# Mutating a minibinder against a DUF2513 protein

The target is a DUF2513 domain-containing protein from Lactobacillaceae.

Target sequence: MKLDHDCVRAILIWVESNVPVGNPRYTDELIDDLKSKWTEAEIIYCVAQLGEANLLDGGAVIQGGAIVINQVNKLTWKGHEYLDNIRDDGIWKETKATVFSKVGNASLSIISSLAAKLIETKLGL

Starting binder: DPEIERLERILRVLSRTHKALYKINKLLRNHPEEYPEYATPENLALIVAMMNDMFSQAKDLVKRVQELEEQQQQQQQ

Backbone model:
């Protein structure tokens, strides 16, 4: 399944806004809030990948095509850094346009770097 | 494979127990005045620690199942 970068961004925003410190959540509320835009399978795949990439503390443990446990505790430091670079809707739209026009797709690392450069430019740096 | 089947049974127990703990955590945090002897800071911290431990155990067991599946594929080749 392809990693949807818009879905990834939406998940990170949701976790930051909705998961209290010390009160882990199942992904069911996350899925309910995002299912109008993405399928449950797409959302759970992104949650599992973000956990594996250490952008989320938690994730989804899957075996035999079924969810064993899902739990979202918080964004990691890496998750906060990525989100801070891509949080702004204008930066995000411009970053996506640049990636699509030049290479079609890119890793989270390259996306974050492009967004950071755009932020620096807008700040006059 | 009987060992894979055993590990998958353990994973199902972990899944059910984790879900029950999540529901208890949610209940105690949302309605602490109805359960004052249970909704203590110590108990809430313990429930969260148990949930975190079960998540970690499930990750380890899934990794072990995947290792056993790879070993079986190598023996067949």
């Amino acid at each position: 399944m392809k990693l949807d970068h818009d879905c990834v961004r939406a998940i990170l925003i949701w976790v930051e806004s909705n998961v209290p410190v010390g009160n882990p959540r199942y992904t069911d509320e996350l899925i309910d809030d995002l299912k109008s835009k993405w399928t449950e399978a797409e959302i759970i795949y992104c949650v599992a990948q973000l956990g594996e990439a250490n952008l989320l503390d938690g994730g989804a443990v899957i075996q035999g095509g079924a969810i064993v446990i899902n739990q979202v505790n918080k964004l990691t430091w890496k998750g906060h850094e990525y989100l801070d670079n891509i949080r702004d809707d204008g930066i995000w739209k411009e970053t996506k346009a640049t990636v699509f026009s030049k290479v079609g797709n890119a890793s989270l690392s390259i996306i974050s770097s492009l967004a950071a450069k755009l932020i620096e430019t807008k700040l006059g740096l | 494979d009987p060992e894979i089947e055993r590990l998958e049974r353990i994973l199902r127990v972990l899944s059910r127990t984790h879900k029950a703990l999540y529901k208890i955590n949610k209940l105690l945090r949302n309605h602490p005045e109805e359960y004052p002897e249970y909704a203590t800071p110590e108990n809430l911290a313990l429930i969260v620690a148990m949930m975190n431990d079960m998540f970690s155990q499930a990750k380890d067991l899934v990794k072990r199942v995947q290792e056993l599946e790879e070993q079986q594929q190598q023996q067949q080749q």

All structures and binding outcomes here come from computation, not from measurement.

1. Q: What does His18Asn + Val62Ala do to the starting binder?

A: Computed binding goes up, and this design becomes the baseline. On helix 1, Asn18 keeps histidine's hydrogen bonds to target Tyr26 and Gln71, trading packing against Tyr26 for a backbone hydrogen bond. On helix 2, the smaller Ala62 only grazes target Val61, where valine packed. Binder Leu11 also reaches target Gln63, and binder Asn52 bonds to target Asn73. The mutations arrive together, so neither can claim the gain alone.

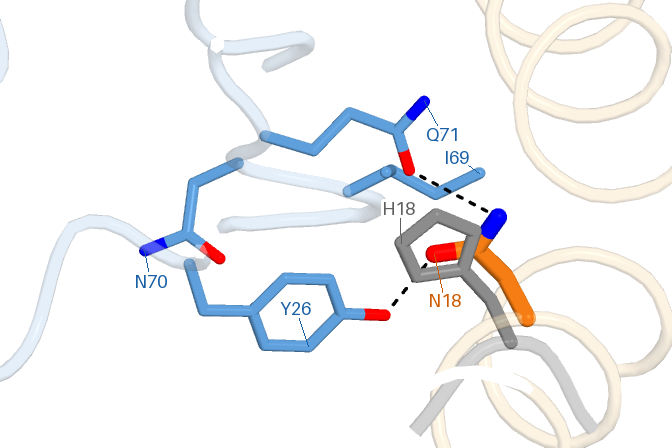
His18Asn beside target Tyr26, Ile69 and Gln71, with the old side chain in gray, the new one in orange and the target in blue. Here and below, any dashes link polar atoms that lie close in one sampled model; some don't hold up in repeat predictions, and the text doesn't count them.

2. Q: How does Phe55Asp, on helix 2, fare?

A: Predicted binding is far weaker. Binder Phe55 lies across target Gly58, Gly59, Val61, Ile69 and Gln71. The variant has no reliable modelled placement, but a short, charged side chain is probably a poor cover for this largely nonpolar patch.

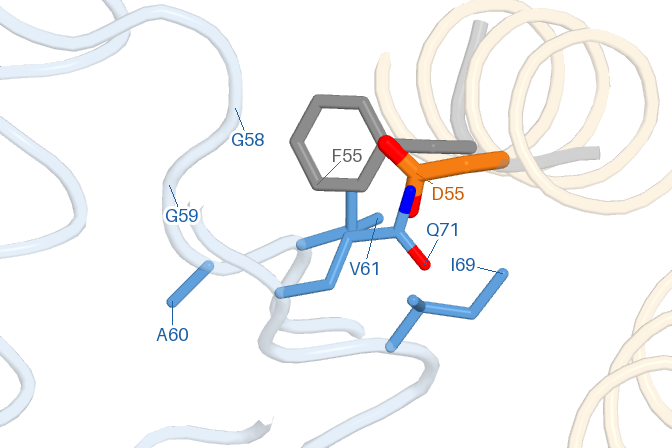
Phe55Asp, laid onto the baseline's pose, near target Gly58, Gly59, Val61 and Ile69.

3. Q: What happens with Lys63Arg, farther along helix 2?

A: Computed binding is about the same, and the baseline keeps lysine. Neither side chain makes a lasting contact with the target, and the swap preserves the positive charge.

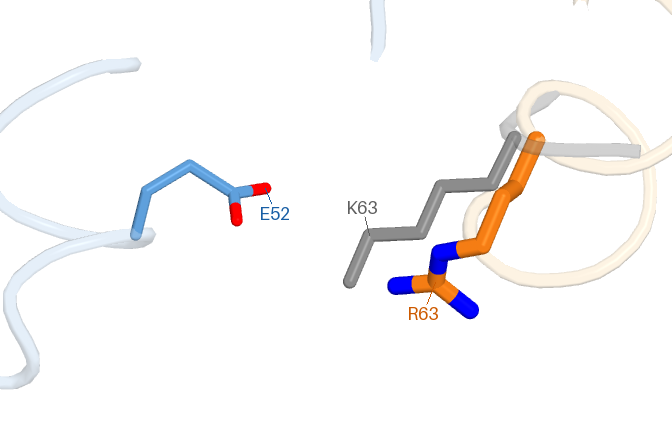
Lys63Arg on the binder, shown with target Glu52.

4. Q: What comes of Asn18Trp + Phe55Tyr?

A: The calculation disfavors the pair. Trp18 packs broadly and still bonds to target Gln71, but gives up asparagine's hydrogen bonds to target Tyr26. Tyr55 gains a bond to the backbone of target Gly59 while losing its packing on Gln71. Binder Lys19 also loses its backbone bond to target Tyr26, and binder Met51 comes away from target Pro24 and Gln71. The added bulk may unsettle the fit, though either mutation could be responsible.

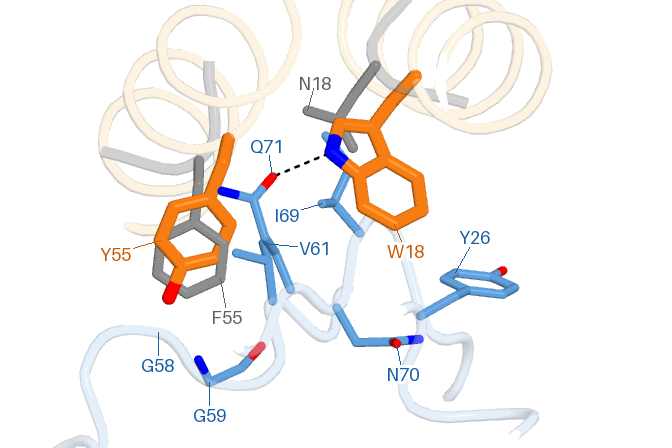
Asn18Trp + Phe55Tyr among target Tyr26, Gly59, Val61, Ile69 and Gln71.

5. Q: What is the effect of Glu8Asn, early in helix 1?

A: Predicted binding is essentially unchanged, so Glu8 stays. Both side chains only brush target Gln63, which suggests that the negative charge contributes little here.

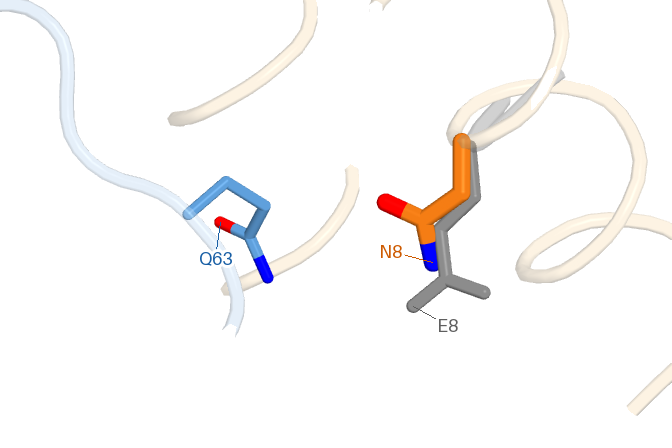
Glu8Asn near target Gln63.

6. Q: How does the binder respond to Val48Ser on helix 2?

A: Computed binding goes down. Valine rests against Pro24 in a target loop, whereas serine bonds to the backbone of target Gly22. Binder Arg29 loses its own bond to that backbone and sits near the like-charged target Arg25, while binder Asn25 loses its bond to target Asn23. New bonds from binder Tyr22 to target Asp28 and Glu29 apparently do not compensate. The proline ring seems to suit a nonpolar partner.

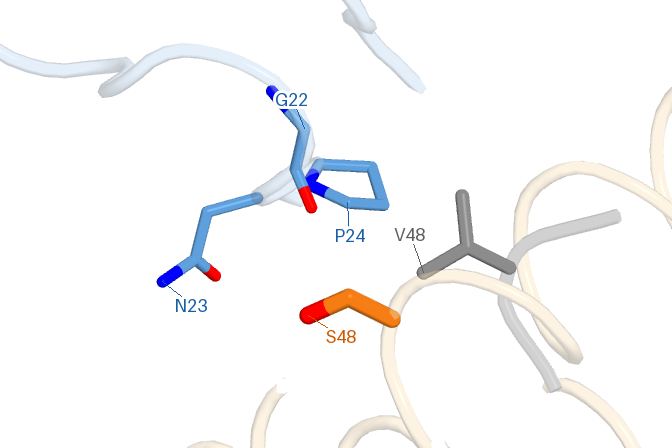
Val48Ser beside target Gly22, Asn23 and Pro24.

7. Q: What about Asn52Glu, a turn farther along?

A: Predicted binding is weaker. Binder Asn52 hydrogen bonds to target Gln71 and Asn73, while glutamate merely leans on Asn73. An amide can both donate and accept hydrogen bonds. Glutamate's side chain is longer and only accepts, which may explain the loss.

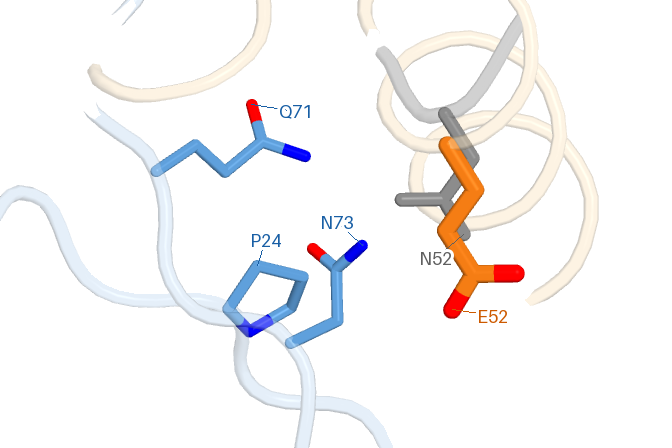
Asn52Glu with target Pro24, Gln71 and Asn73.

8. Q: What does Arg29Gln + Ala58Tyr, one mutation on each helix, do?

A: It is strongly disfavored by the calculation. In the baseline, Arg29 bonds to target Asn23 and the backbone of Gly22, and binder Ala58 sits against target Val61 and Ile69. The variant cannot be placed with confidence, so its contacts are unknown. Tyrosine may be too large for alanine's space, glutamine may fall short of the loop, or both.

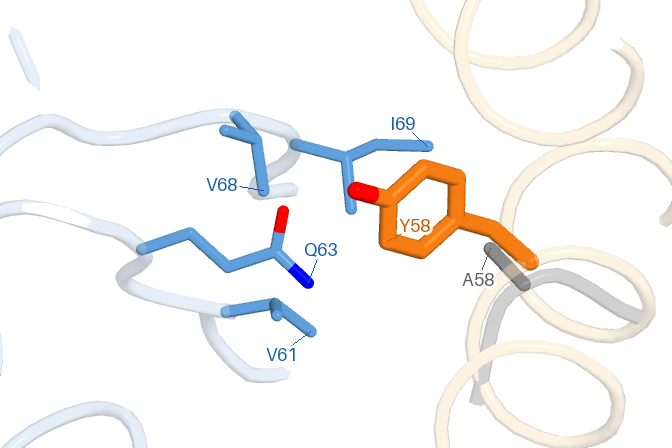
Ala58Tyr near target Val61, Gln63, Val68 and Ile69.

9. Q: How does Leu11Ile, a swap between isomers on helix 1, turn out?

A: Computed binding drops. Leucine touches both Gln63 and Val68 on the target's strands, but isoleucine keeps only Val68, and binder Ala58 loses its packing on target Val61. The side chains are similarly hydrophobic, so the position of the branch is the likely difference.

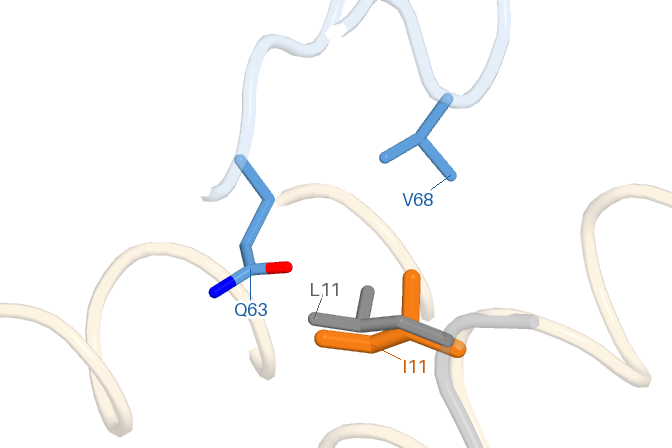
Leu11Ile beside target Gln63 and Val68.

10. Q: What follows from Phe55Met?

A: Predicted binding weakens. Methionine covers much of the same target patch and adds Ala60, but no longer reaches Gln71. Binder Lys59 gains contacts with target Gly58 and Val61, while binder Arg29 loses its bond to target Asn23. A flexible chain probably matches the glycine-lined surface less well than a flat ring does.

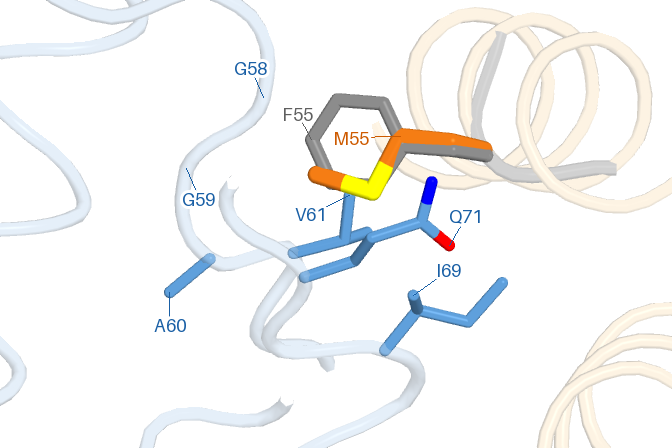
Phe55Met against target Gly58, Gly59, Ala60, Val61, Ile69 and Gln71.

11. Q: And Phe55Ile?

A: Computed binding falls sharply, and no dependable bound arrangement emerges. Isoleucine is nonpolar, but it is shorter and branches near the backbone, so it probably cannot span the target from Gly58 to Gln71 as phenylalanine does. Hydrophobicity alone appears insufficient here.

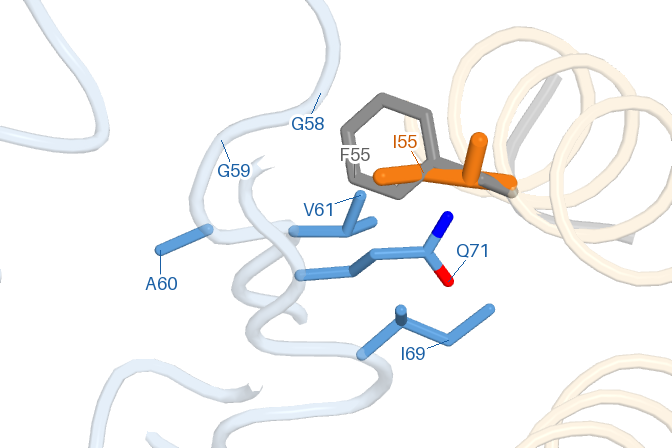
Phe55Ile with target Gly58, Gly59, Val61, Ile69 and Gln71.

12. Q: What is the result of Lys26Gln on helix 1?

A: Predicted binding is stronger, and Gln26 joins the baseline. Neither residue holds a steady contact with the target, so the contacts do not explain the gain. Removing a positive charge might ease longer-range repulsion from target Arg25, but that is conjecture.

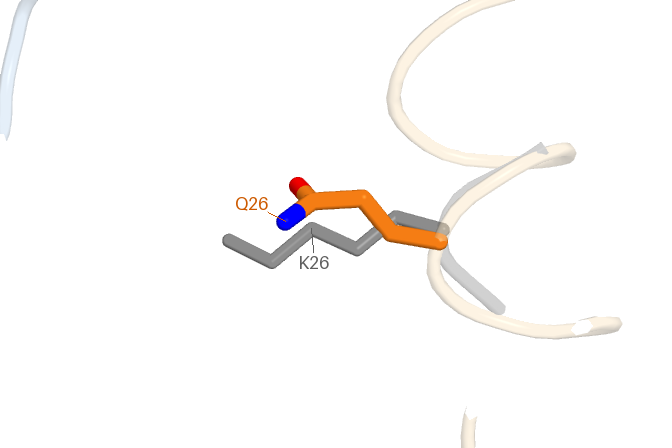
Lys26Gln on the binder, with no target residue close enough to draw.

13. Q: How does Met51Gln, on helix 2, compare with the baseline?

A: The calculation disfavors it. Methionine packs against target Pro24 and Gln71 and makes a backbone hydrogen bond to Gln71, whereas glutamine hardly meets either. Binder Tyr22 also loses its bond to the backbone of target Tyr26, although binder Gln26 gains one to target Asn23. A polar amide seems a poor substitute for methionine's nonpolar tip.

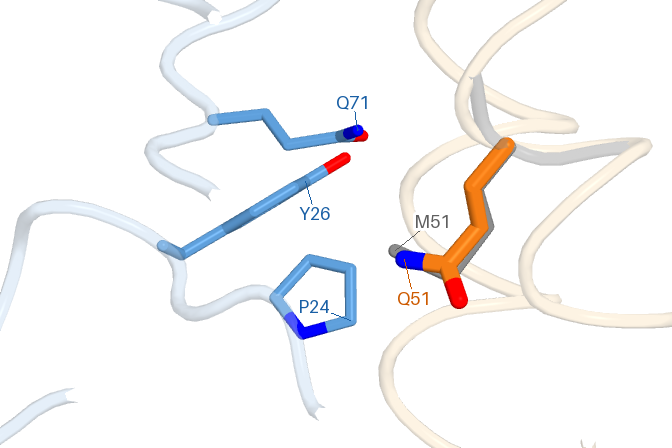
Met51Gln near target Pro24, Tyr26 and Gln71.

14. Q: What happens with Tyr22Ile + Met51Leu?

A: Predicted binding is much weaker. Ile22 still packs against target Arg25 and Tyr26 and adds Gln71, but lacks tyrosine's bond to the Tyr26 backbone. Leu51 keeps target Pro24 and loses Gln71. Binder Asn18 and Lys19 lose their hydrogen bonds to target Tyr26 as well. The unravelling of this network plausibly explains the drop, though the two mutations' shares cannot be separated.

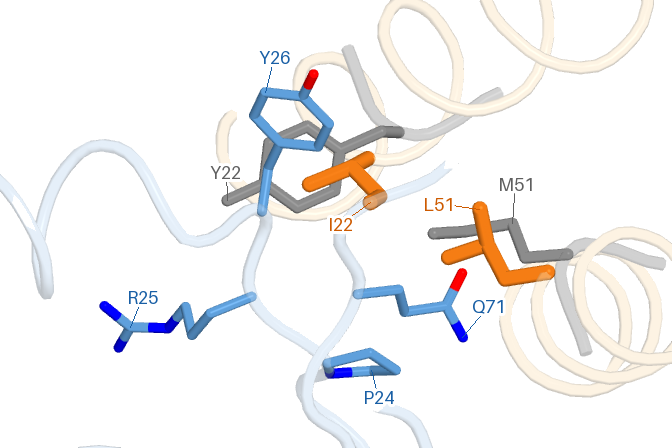
Tyr22Ile + Met51Leu around target Pro24, Arg25, Tyr26 and Gln71.

15. Q: What does Phe55Asp do now that the binder carries Gln26?

A: Computed binding again goes far down, with no trustworthy pose. The change on helix 1 evidently cannot make up for replacing the ring that covers target Gly58, Gly59, Val61 and Ile69 with a carboxylate.

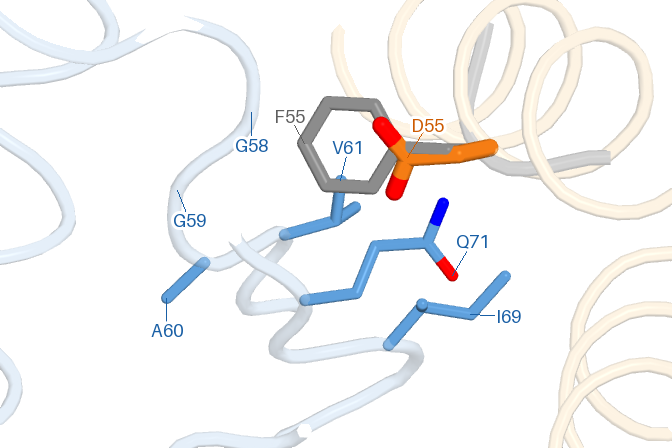
Phe55Asp, overlaid on the baseline's pose, with target Gly58, Gly59, Val61 and Ile69.

16. Q: How does Asn25Asp, on helix 1, fare?

A: It is disfavored by the calculation. Asparagine hydrogen bonds to target Asn23, while aspartate only skims it. Binder Phe55 picks up a contact with target Ala60, apparently too little to offset this. The two side chains are nearly the same shape, which points to the lost donor or the added charge.

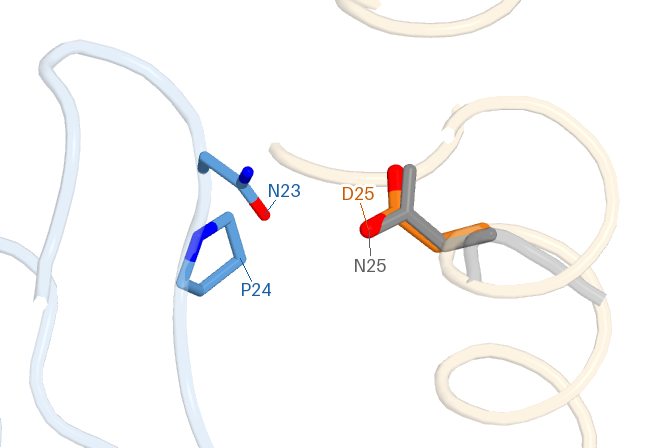
Asn25Asp beside target Asn23 and Pro24.

17. Q: What comes of Ser15Lys, also on helix 1?

A: Computed binding rises, and Lys15 is carried into the baseline. Serine bonds to the backbone of target Val68. Lysine bonds to the backbone of neighboring Ile67 instead, while still packing against Val68. Its long chain may lie along the strand and bring its amino group to a well-placed carbonyl.

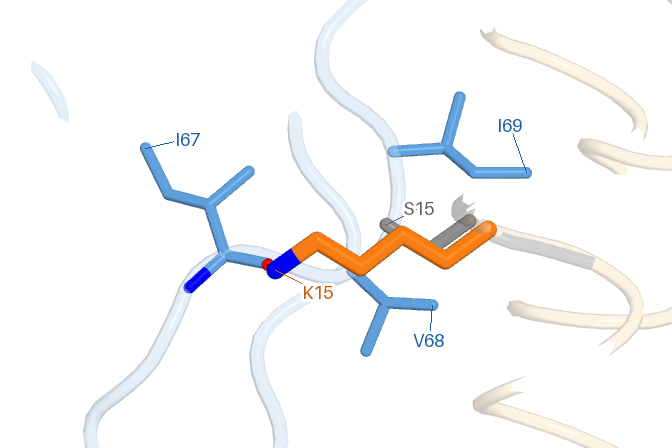
Ser15Lys alongside target Ile67, Val68 and Ile69.

18. Q: What is the effect of Gln66Asp, late in helix 2?

A: Predicted binding holds about level, and the baseline keeps Gln66. Glutamine has no persistent target contact, and aspartate only grazes target Gln63. Binder Glu8 loses a hydrogen bond to that same residue, at little apparent cost.

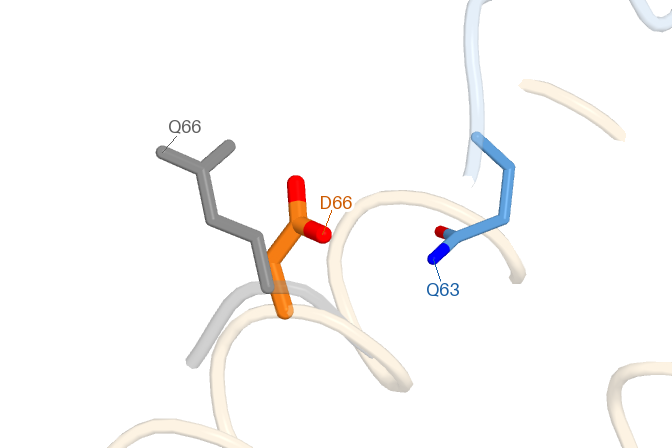
Gln66Asp near target Gln63.

19. Q: How does Ile10Gln + Lys15Ala, both on helix 1, turn out?

A: Computed binding drops steeply. Ala15 still touches target Val68 but loses lysine's bond to the backbone of target Ile67. Binder position 10 makes no steady target contact with either side chain, though a polar residue there could disturb the binder's own packing. Neither mutation is tested alone, so the cause stays open.

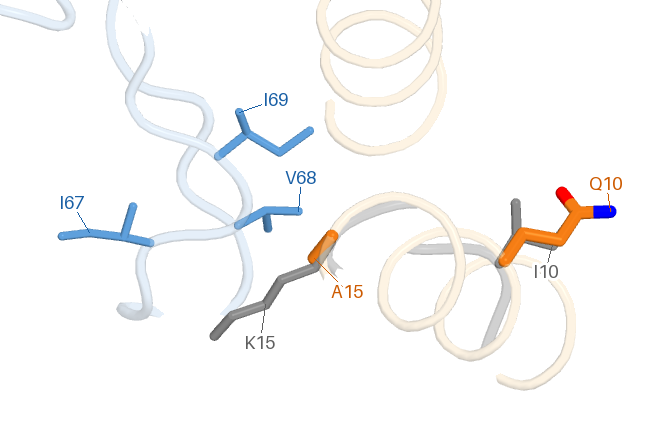
Ile10Gln + Lys15Ala, shown with target Ile67, Val68 and Ile69.

The best overall is design 17, which carries Ser15Lys + His18Asn + Lys26Gln + Val62Ala. Its predicted binding is far stronger than the starting binder's, and its interface is modelled with confidence.

Final binder: DPEIERLERILRVLKRTNKALYKINQLLRNHPEEYPEYATPENLALIVAMMNDMFSQAKDLAKRVQELEEQQQQQQQ

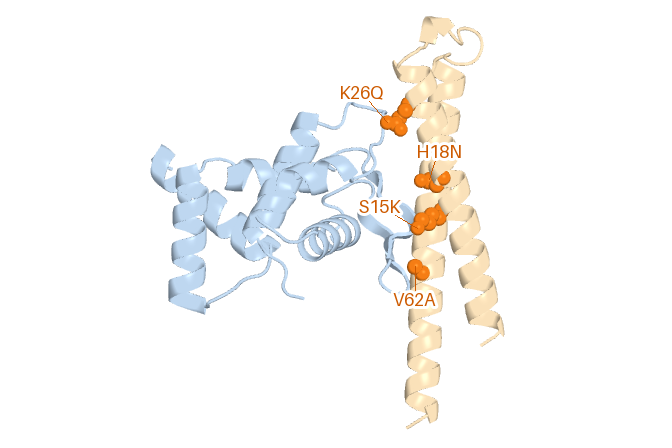
The whole final complex, with the target in pale blue, the binder in pale orange and the side chains that differ from the start as orange spheres.

What does this target want from a binder? On helix 2, the predictions favor a flat, nonpolar ring, Phe55, over target Gly58, Gly59, Val61 and Ile69. They also favor nonpolar Val48 and Met51 against target Pro24, and the Asn52 amide bonding to target Gln71 and Asn73. The best design has alanines at 58 and 62, though both positions change only in paired mutations.

On helix 1, the predictions favor Leu11 against target Gln63 and Val68, Lys15 reaching the target's strand backbone, and Asn25 bonding to target Asn23. Neutral Gln26 is preferred to lysine despite making no steady contact. Binder Asn18 and Tyr22 hydrogen bond to target Tyr26, and binder Arg29 to target Gly22 and Asn23. These look worth keeping, with the same caution about paired mutations.

The calculations argue against acidic side chains at binder positions 25, 52 and 55, polar replacements at 48 and 51, and nonpolar swaps that alter the shape at 11 or 55. The substitutions tried at the peripheral positions 8, 63 and 66 make little predicted difference.